User: What is the starting design, and how does it sit? It is an antibody Fv against a cysteine-rich CPCC domain-containing protein from Tenericutes bacterium ADurb.BinA124.

Target sequence: MEEQRIKDGMKECMVCHNFTLPKKSKFEICEICKWQNDEVAHDNPDEPSGGPNEMSLNEARKAWREGRPIK

Starting Fv: VH: QVKLVESGGGVVQPGRSLRLSCEASGFTDEAFLDHWVRQAPGKGLEWVAVIFYSGSLKYYADSVKGRFTISRDNSKNTVFMQMDSLRAEDTAVYYCHRTGVGPGSPFNYWGQGTLVTVSS VL: DIQMTQSPSTLSASVGDRVTITCRASQFIDEFLAWYQQKPGKAPKLLIYKASTLQSGVPSRFSGSGSETHFTLTISSLQPDDVATYYCQEYYLIESTFGQGTKVEIK

Modelled complex:
Amino acid sequence: MEEQRIKDGMKECMVCHNFTLPKKSKFEICEICKWQNDEVAHDNPDEPSGGPNEMSLNEARKAWREGRPIK
Amino acid sequence: QVKLVESGGGVVQPGRSLRLSCEASGFTDEAFLDHWVRQAPGKGLEWVAVIFYSGSLKYYADSVKGRFTISRDNSKNTVFMQMDSLRAEDTAVYYCHRTGVGPGSPFNYWGQGTLVTVSS
Amino acid sequence: DIQMTQSPSTLSASVGDRVTITCRASQFIDEFLAWYQQKPGKAPKLLIYKASTLQSGVPSRFSGSGSETHFTLTISSLQPDDVATYYCQEYYLIESTFGQGTKVEIK
């Protein structure tokens, strides 16, 4: 399982890998790629979590790579 | 026609400050990133700083962290870089570079640069 | 912190030669690599983005390939107008990094 890294007091977005989230983020939205942080989605990356994002983590990663909106 | 115009370069002594400006015109409603990229005489390109179009996210190269501050005023379509505690190694042409957000955008525009010389 | 290692530093070739420049990333960057051309006294010009997508208006003799950590820029038949310095840039992270540059000269 990938762990969210911390750098300079900020937490990694698991879609775009930039450090855009507050250190204690539970559900903050990455300003760069618009993925909403969600530990359940990170634990089950091929499944939608039923949480704030419509996409699974891996669906969102594909959308980001292809230049499509993350929902 | 889109345009980026840098200003504020000049000659200063080490330890002094300068403020660079980059005025953008002709751009439409799109999310973007504004970067400063510098090039020392006879050297390669070095990324320096970036600010998100909202102004809330800012990142710096380690070489300038703590000395340089990027900011923006969207009412003036202008990005700034405050350069404090300047050193001889900061001597460079400074380019304003605007890109799209995300990997698939062809959005890529450069200003013509402004020269900063730091010497005693 | 991603390091970009570009080679060679200087390349000398004849008109019509096939020229290849390489760029290596210190970690995975997917296809998020750009190539720029810069002539003296001018701002850089984007040639290729997303590793292999040619920017509008760039001659078809330029091509890019690669993914993950190893990338190439190829000029299929070097022309006098291609004398310039070439840079790769990763933009996988917002804190992007340029390669050191390759100066291309005509023999």

Model: The structures and binding effects here are computed, not measured, and may be mistaken. Numbering runs sequentially along the heavy chain (HC), light chain (LC) and target.

CDR-H2 gathers around the target's Glu31 and Ile32, and HC Val101 also touches Ile32. CDR-L3 lies along the target's His17 and Asn18, while HC Pro103 and CDR-L1 meet its helix around Arg65. HC Lys65 and LC Glu95 form salt bridges with target Asp8 and Lys7, respectively.

User: Does the LC Y92F mutant outperform the starting design?

Model: Yes, it is predicted to, and it becomes the current lead. This CDR-L3 ring rests against target His17 with or without its hydroxyl, which suggests the polar group is unnecessary. Elsewhere, LC Glu31 gains a salt bridge to target Arg65 and CDR-H2 contacts reshuffle, so the cause may not be purely local.

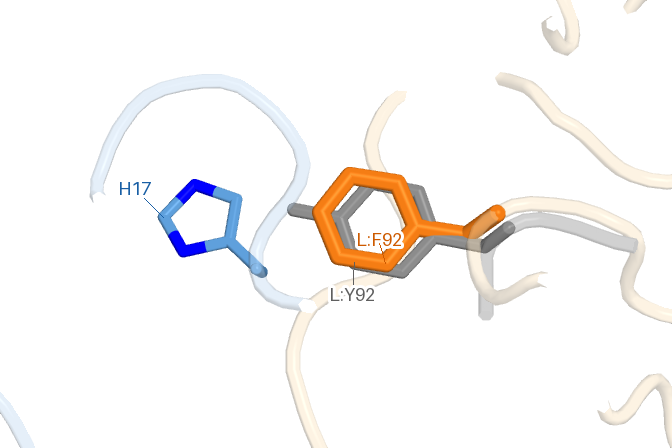
LC Y92F beside target His17, with the old side chain gray, the new one orange and target residues blue. Throughout, dashed lines are the polar contacts of just the one model drawn; the discussion ignores those that don't recur across predictions.

User: True or false: HC G104A would cost the current lead some binding.

Model: False; it gains predicted binding and is carried forward. Glycine in this CDR-H3 position only skims target residues Trp64 to Gly67, whereas alanine packs against Glu66, plausibly filling a small gap. HC Ser54 and Ser56 also pick up hydrogen bonds to target Glu31, though the LC Glu31 salt bridge disappears.

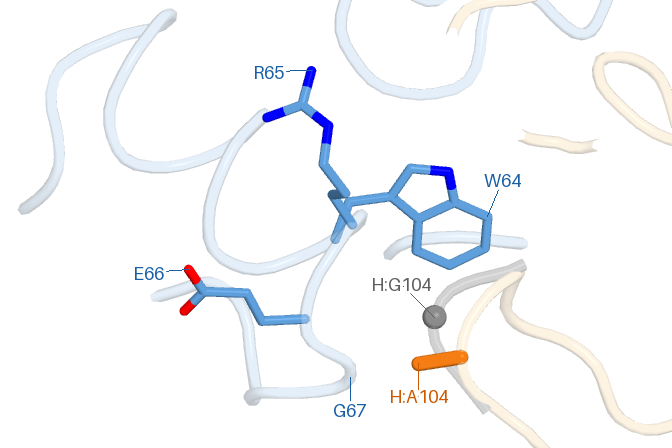
HC G104A with target Trp64, Arg65, Glu66 and Gly67.

User: Do HC L57G and LC F92G together improve binding?

Model: No, predicted binding is worse, so neither is kept. HC Leu57 no longer packs on target Ile32, LC Phe92 no longer covers target His17, and both CDR-H2 serines let go of target Glu31. Lost side-chain surface is a likely cause, but the blame cannot be divided between the mutations.

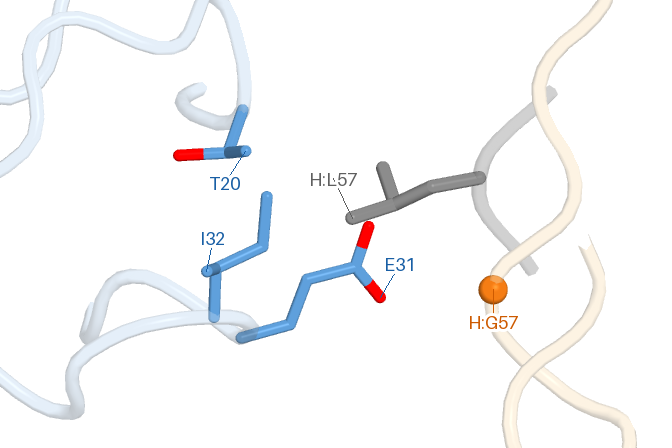
HC L57G with target Thr20, Glu31 and Ile32.

User: Does HC V101G with HC F107V lose or gain affinity?

Model: It loses predicted affinity, and the current lead stands. Glycine gives up valine's nonpolar contact with target Ile32. HC position 107 has no lasting target contact as either residue, so any effect there is presumably indirect.

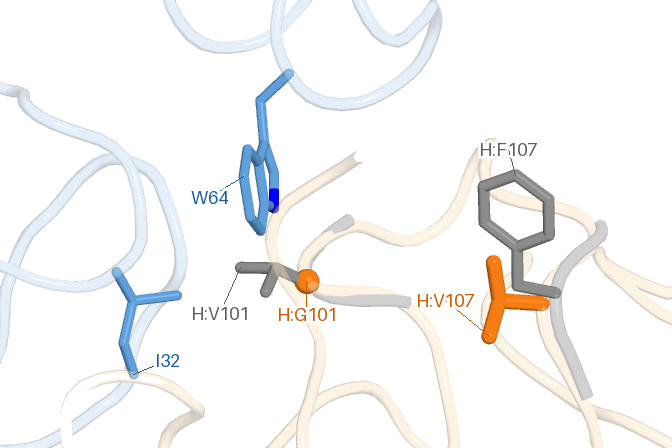
HC V101G and HC F107V with target Ile32 and Trp64.

User: If HC G102N were made, would binding suffer?

Model: No, it is expected to hold steady, and the mutation is not adopted. Glycine only grazes target Trp64, while asparagine hydrogen-bonds to its backbone and packs against it and Gly67. The cost of stripping water from the amide may cancel those additions.

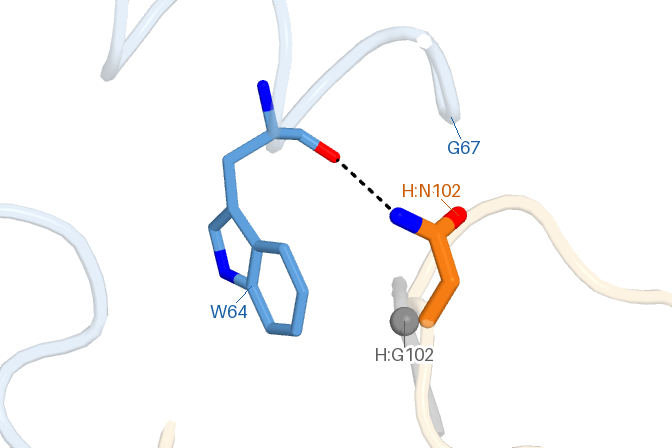
HC G102N with target Trp64 and Gly67.

User: Would HC V101G plus LC D30E be a gain or a loss?

Model: A large predicted loss, so both are discarded. The HC Val101 contact with target Ile32 goes, as does the salt bridge from LC Asp30 in CDR-L1 to target Arg65. Glutamate keeps the charge but hardly meets the arginine, perhaps because its extra length misplaces the carboxylate.

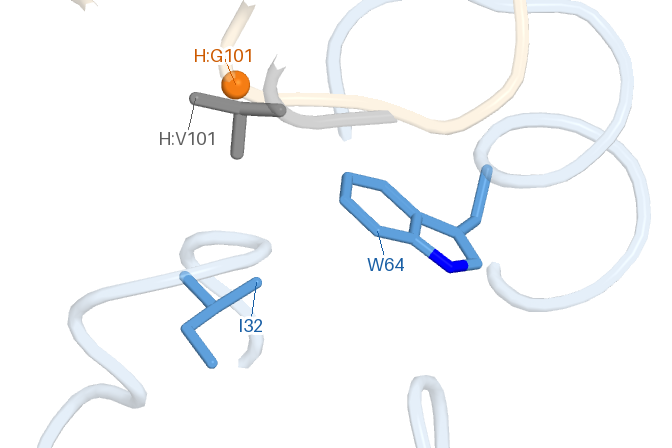
HC V101G with target Ile32 and Trp64.

User: Does the mutant with HC L57Y and LC D30W outperform the current lead?

Model: No, they perform alike in the predictions, and the current lead stays. HC Tyr57 extends leucine's contact with target Ile32 to Thr20 and Glu31, while LC Trp30 trades the salt bridge for packing against target Arg65. Hydrogen bonds nearby are both made and broken, so gains and losses may offset each other.

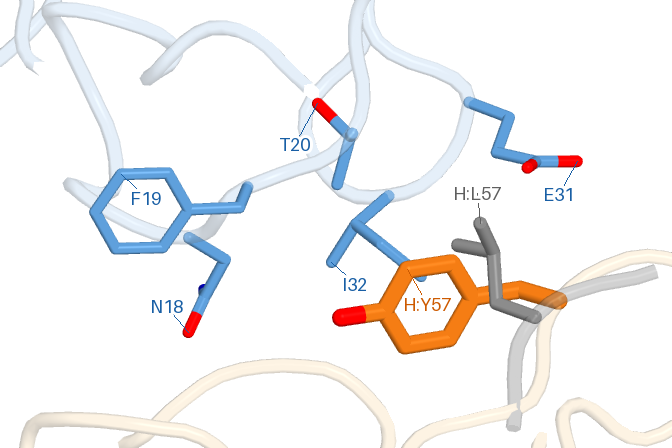
HC L57Y with target Asn18, Phe19, Thr20, Glu31 and Ile32.

User: True or false: HC V101G alone would cost some binding.

Model: True, predicted binding drops, and valine stays. Target Ile32 loses its packing with both HC Val101 and HC Leu57, and HC Ala104 leaves target Glu66. This mutation is therefore harmful by itself, and the larger drop alongside LC D30E suggests that glutamate adds a penalty.

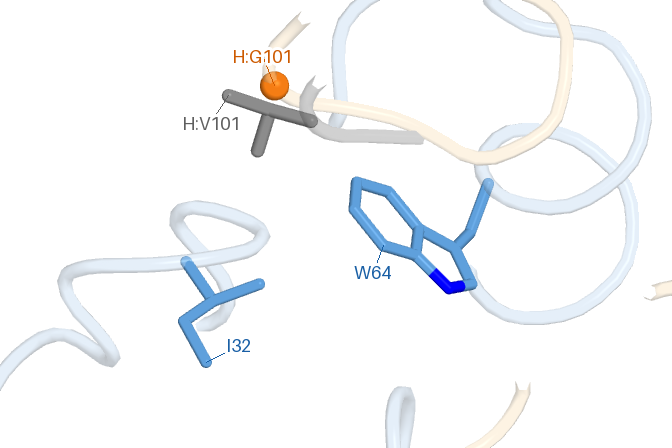
HC V101G with target Ile32 and Trp64.

User: Do HC L57W and HC V101F make it bind better?

Model: No, it is predicted to bind far worse, and both are dropped. HC Phe101 still touches target Ile32, but HC Trp57 leaves that residue for Met10, Thr20 and Glu31. HC Phe52 and Ser54 lose their hold on target Glu31. The large rings may crowd this patch, though either could be responsible.

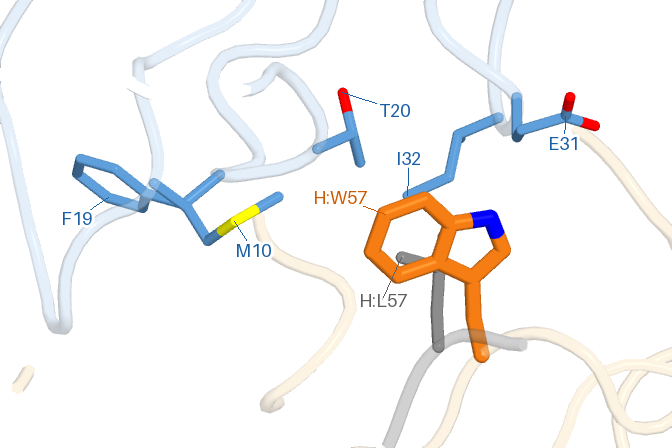
HC L57W with target Met10, Phe19, Thr20, Glu31 and Ile32.

User: Does LC I94Q lose or gain affinity?

Model: It loses affinity in the model, so isoleucine remains. The backbone hydrogen bond from this CDR-L3 position to target Asn18 survives, but side-chain packing against Asn18 and Ile32 does not. A flexible, polar glutamine seems a poor substitute for a branched hydrocarbon here.

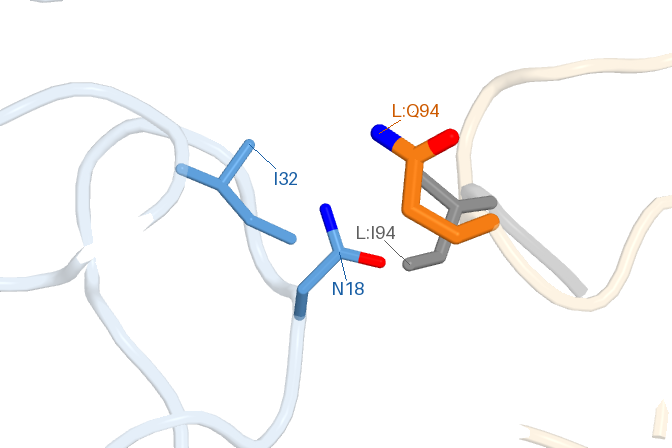
LC I94Q with target Asn18 and Ile32.

User: If HC V101Y were made, would binding suffer?

Model: Yes, predicted binding suffers badly, and the current lead is unchanged. Unlike valine, tyrosine only brushes target Ile32, and HC Leu57 loses that contact too. Together with the glycine and phenylalanine mutants, this suggests a site suited to a compact, branched side chain.

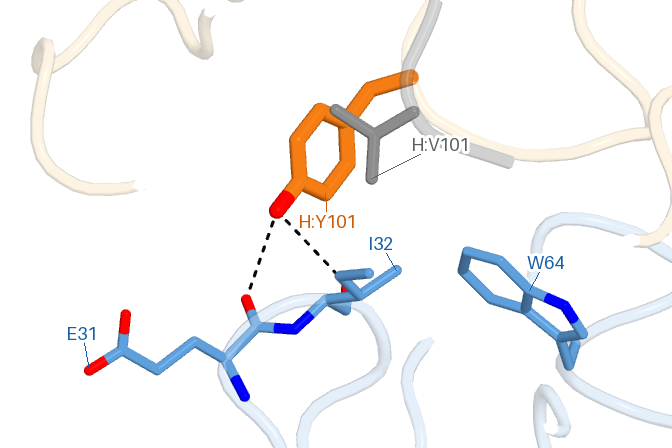
HC V101Y with target Glu31, Ile32 and Trp64.

User: Would HC L57Y with LC E31D be a gain or a loss?

Model: A predicted loss, and neither is kept. HC Tyr57 packs on target Thr20 and Glu31 and hydrogen-bonds to the Thr20 backbone, but gives up leucine's contact with Ile32. LC position 31 scarcely reaches target Arg65 with either acid, and LC Lys50 stops packing there. Tyrosine also appears in a neutral pair, so its own effect is uncertain.

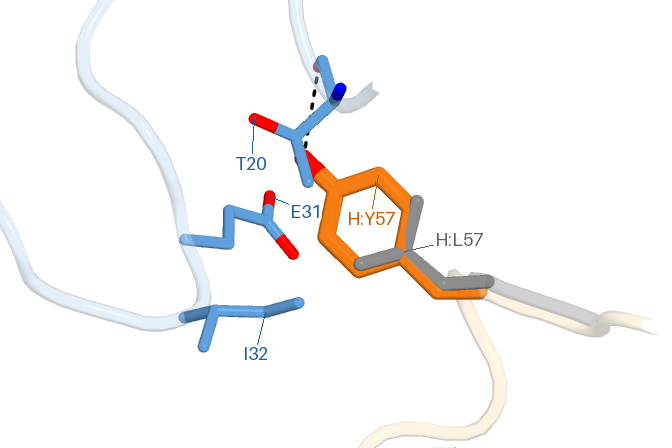
HC L57Y with target Thr20, Glu31 and Ile32.

User: Does the mutant with LC E31G and LC F32I outperform the current lead?

Model: Yes, it is predicted to, and it takes over with both mutations. LC position 31 remains at the fringe of target Arg65, and isoleucine packs on that arginine as phenylalanine did. LC Asp30 gains a backbone hydrogen bond to it, while LC Lys50 loses its own hydrogen bond and sits near the like charge. CDR-L1 may settle more favorably, but the contacts do not clearly explain the gain or single out either mutation.

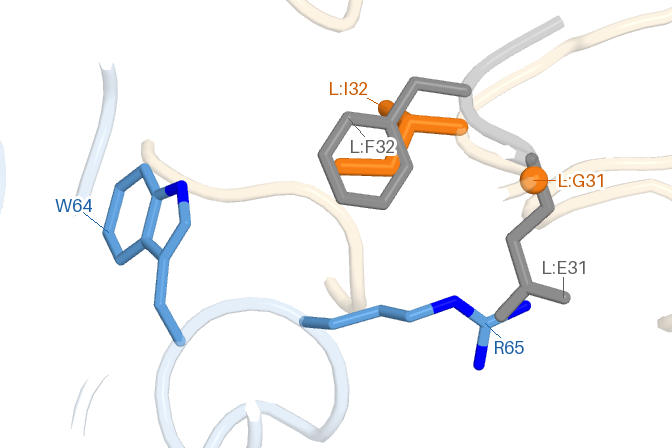
LC F32I and LC E31G with target Trp64 and Arg65.

User: True or false: HC V101G would cost this new lead some binding.

Model: True, the prediction is again weaker binding, so valine is retained. Here even valine only lightly touches target Ile32 and Trp64, as does glycine, but HC Phe52 loses contact with target Glu31. Valine may also help hold CDR-H3 in shape.

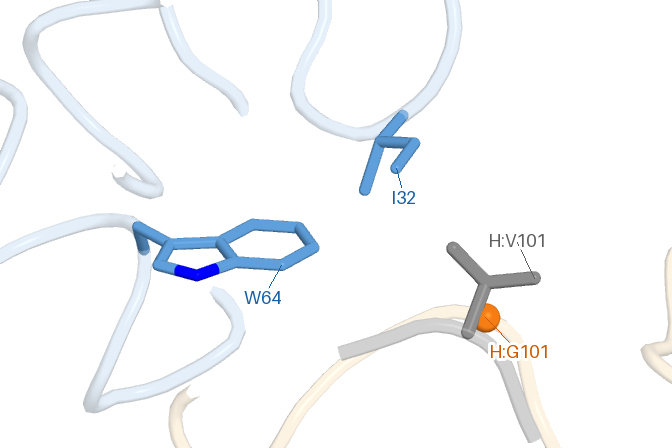
HC V101G with target Ile32 and Trp64.

User: Does HC G102N make the current lead bind better?

Model: No, predicted binding stays about the same, and glycine stays. Asparagine again packs on target Trp64 and hydrogen-bonds to its backbone, but neighboring HC Pro103 loses contact with target Arg65, possibly an even trade.

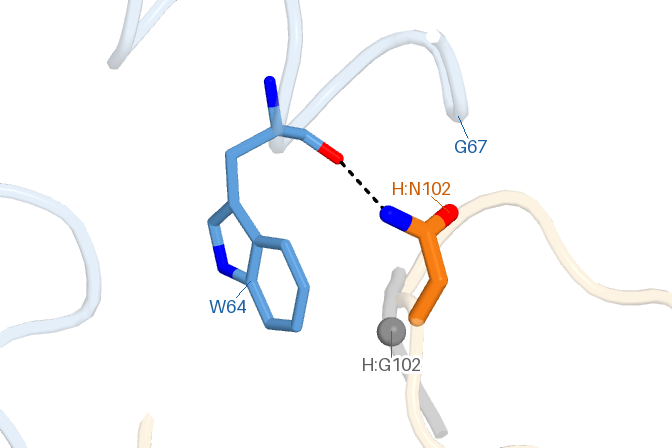
HC G102N with target Trp64 and Gly67.

User: Which design is best overall?

Model: The one carrying HC G104A with LC E31G, F32I and Y92F. It is predicted to bind far better than the start, with a confidently modelled interface.

Final Fv: VH: QVKLVESGGGVVQPGRSLRLSCEASGFTDEAFLDHWVRQAPGKGLEWVAVIFYSGSLKYYADSVKGRFTISRDNSKNTVFMQMDSLRAEDTAVYYCHRTGVGPASPFNYWGQGTLVTVSS VL: DIQMTQSPSTLSASVGDRVTITCRASQFIDGILAWYQQKPGKAPKLLIYKASTLQSGVPSRFSGSGSETHFTLTISSLQPDDVATYYCQEYFLIESTFGQGTKVEIK

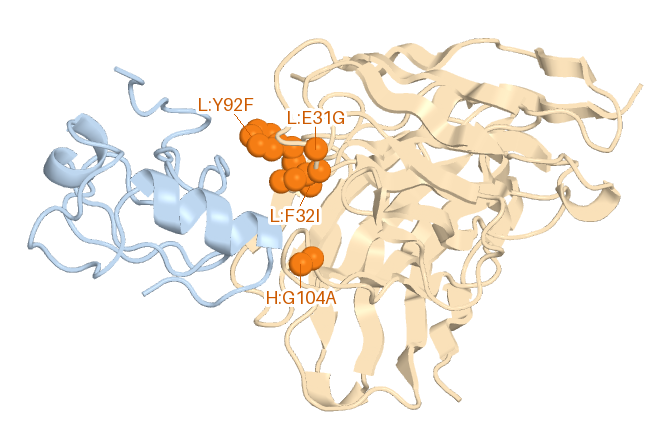
The whole final complex, with the target pale blue, the binder pale orange and side chains that differ from the start as orange spheres.

User: What does this target want from a binder?

Model: The predictions favor nonpolar cover for target Ile32 from HC Phe52, HC Leu57 and LC Ile94, with compact HC Val101 nearby. Beside target His17, they favor phenylalanine at LC 92. Along the helix, they favor alanine at HC 104 against target Glu66, and LC Gly31 and Ile32, tested only as a pair, with LC Asp30 at target Arg65.

The best model also keeps HC Ser54 and Ser56 bonded to target Glu31, and salt bridges from HC Lys65 and LC Glu95 to target Asp8 and Lys7, although none of these positions is varied.

The predictions argue against glycine or tyrosine at HC 101, glutamine at LC 94, paired large rings at HC 57 and 101, paired glycines at HC 57 and LC 92, and probably glutamate at LC 30. Extra contacts alone, as with HC Asn102, need not improve predicted binding.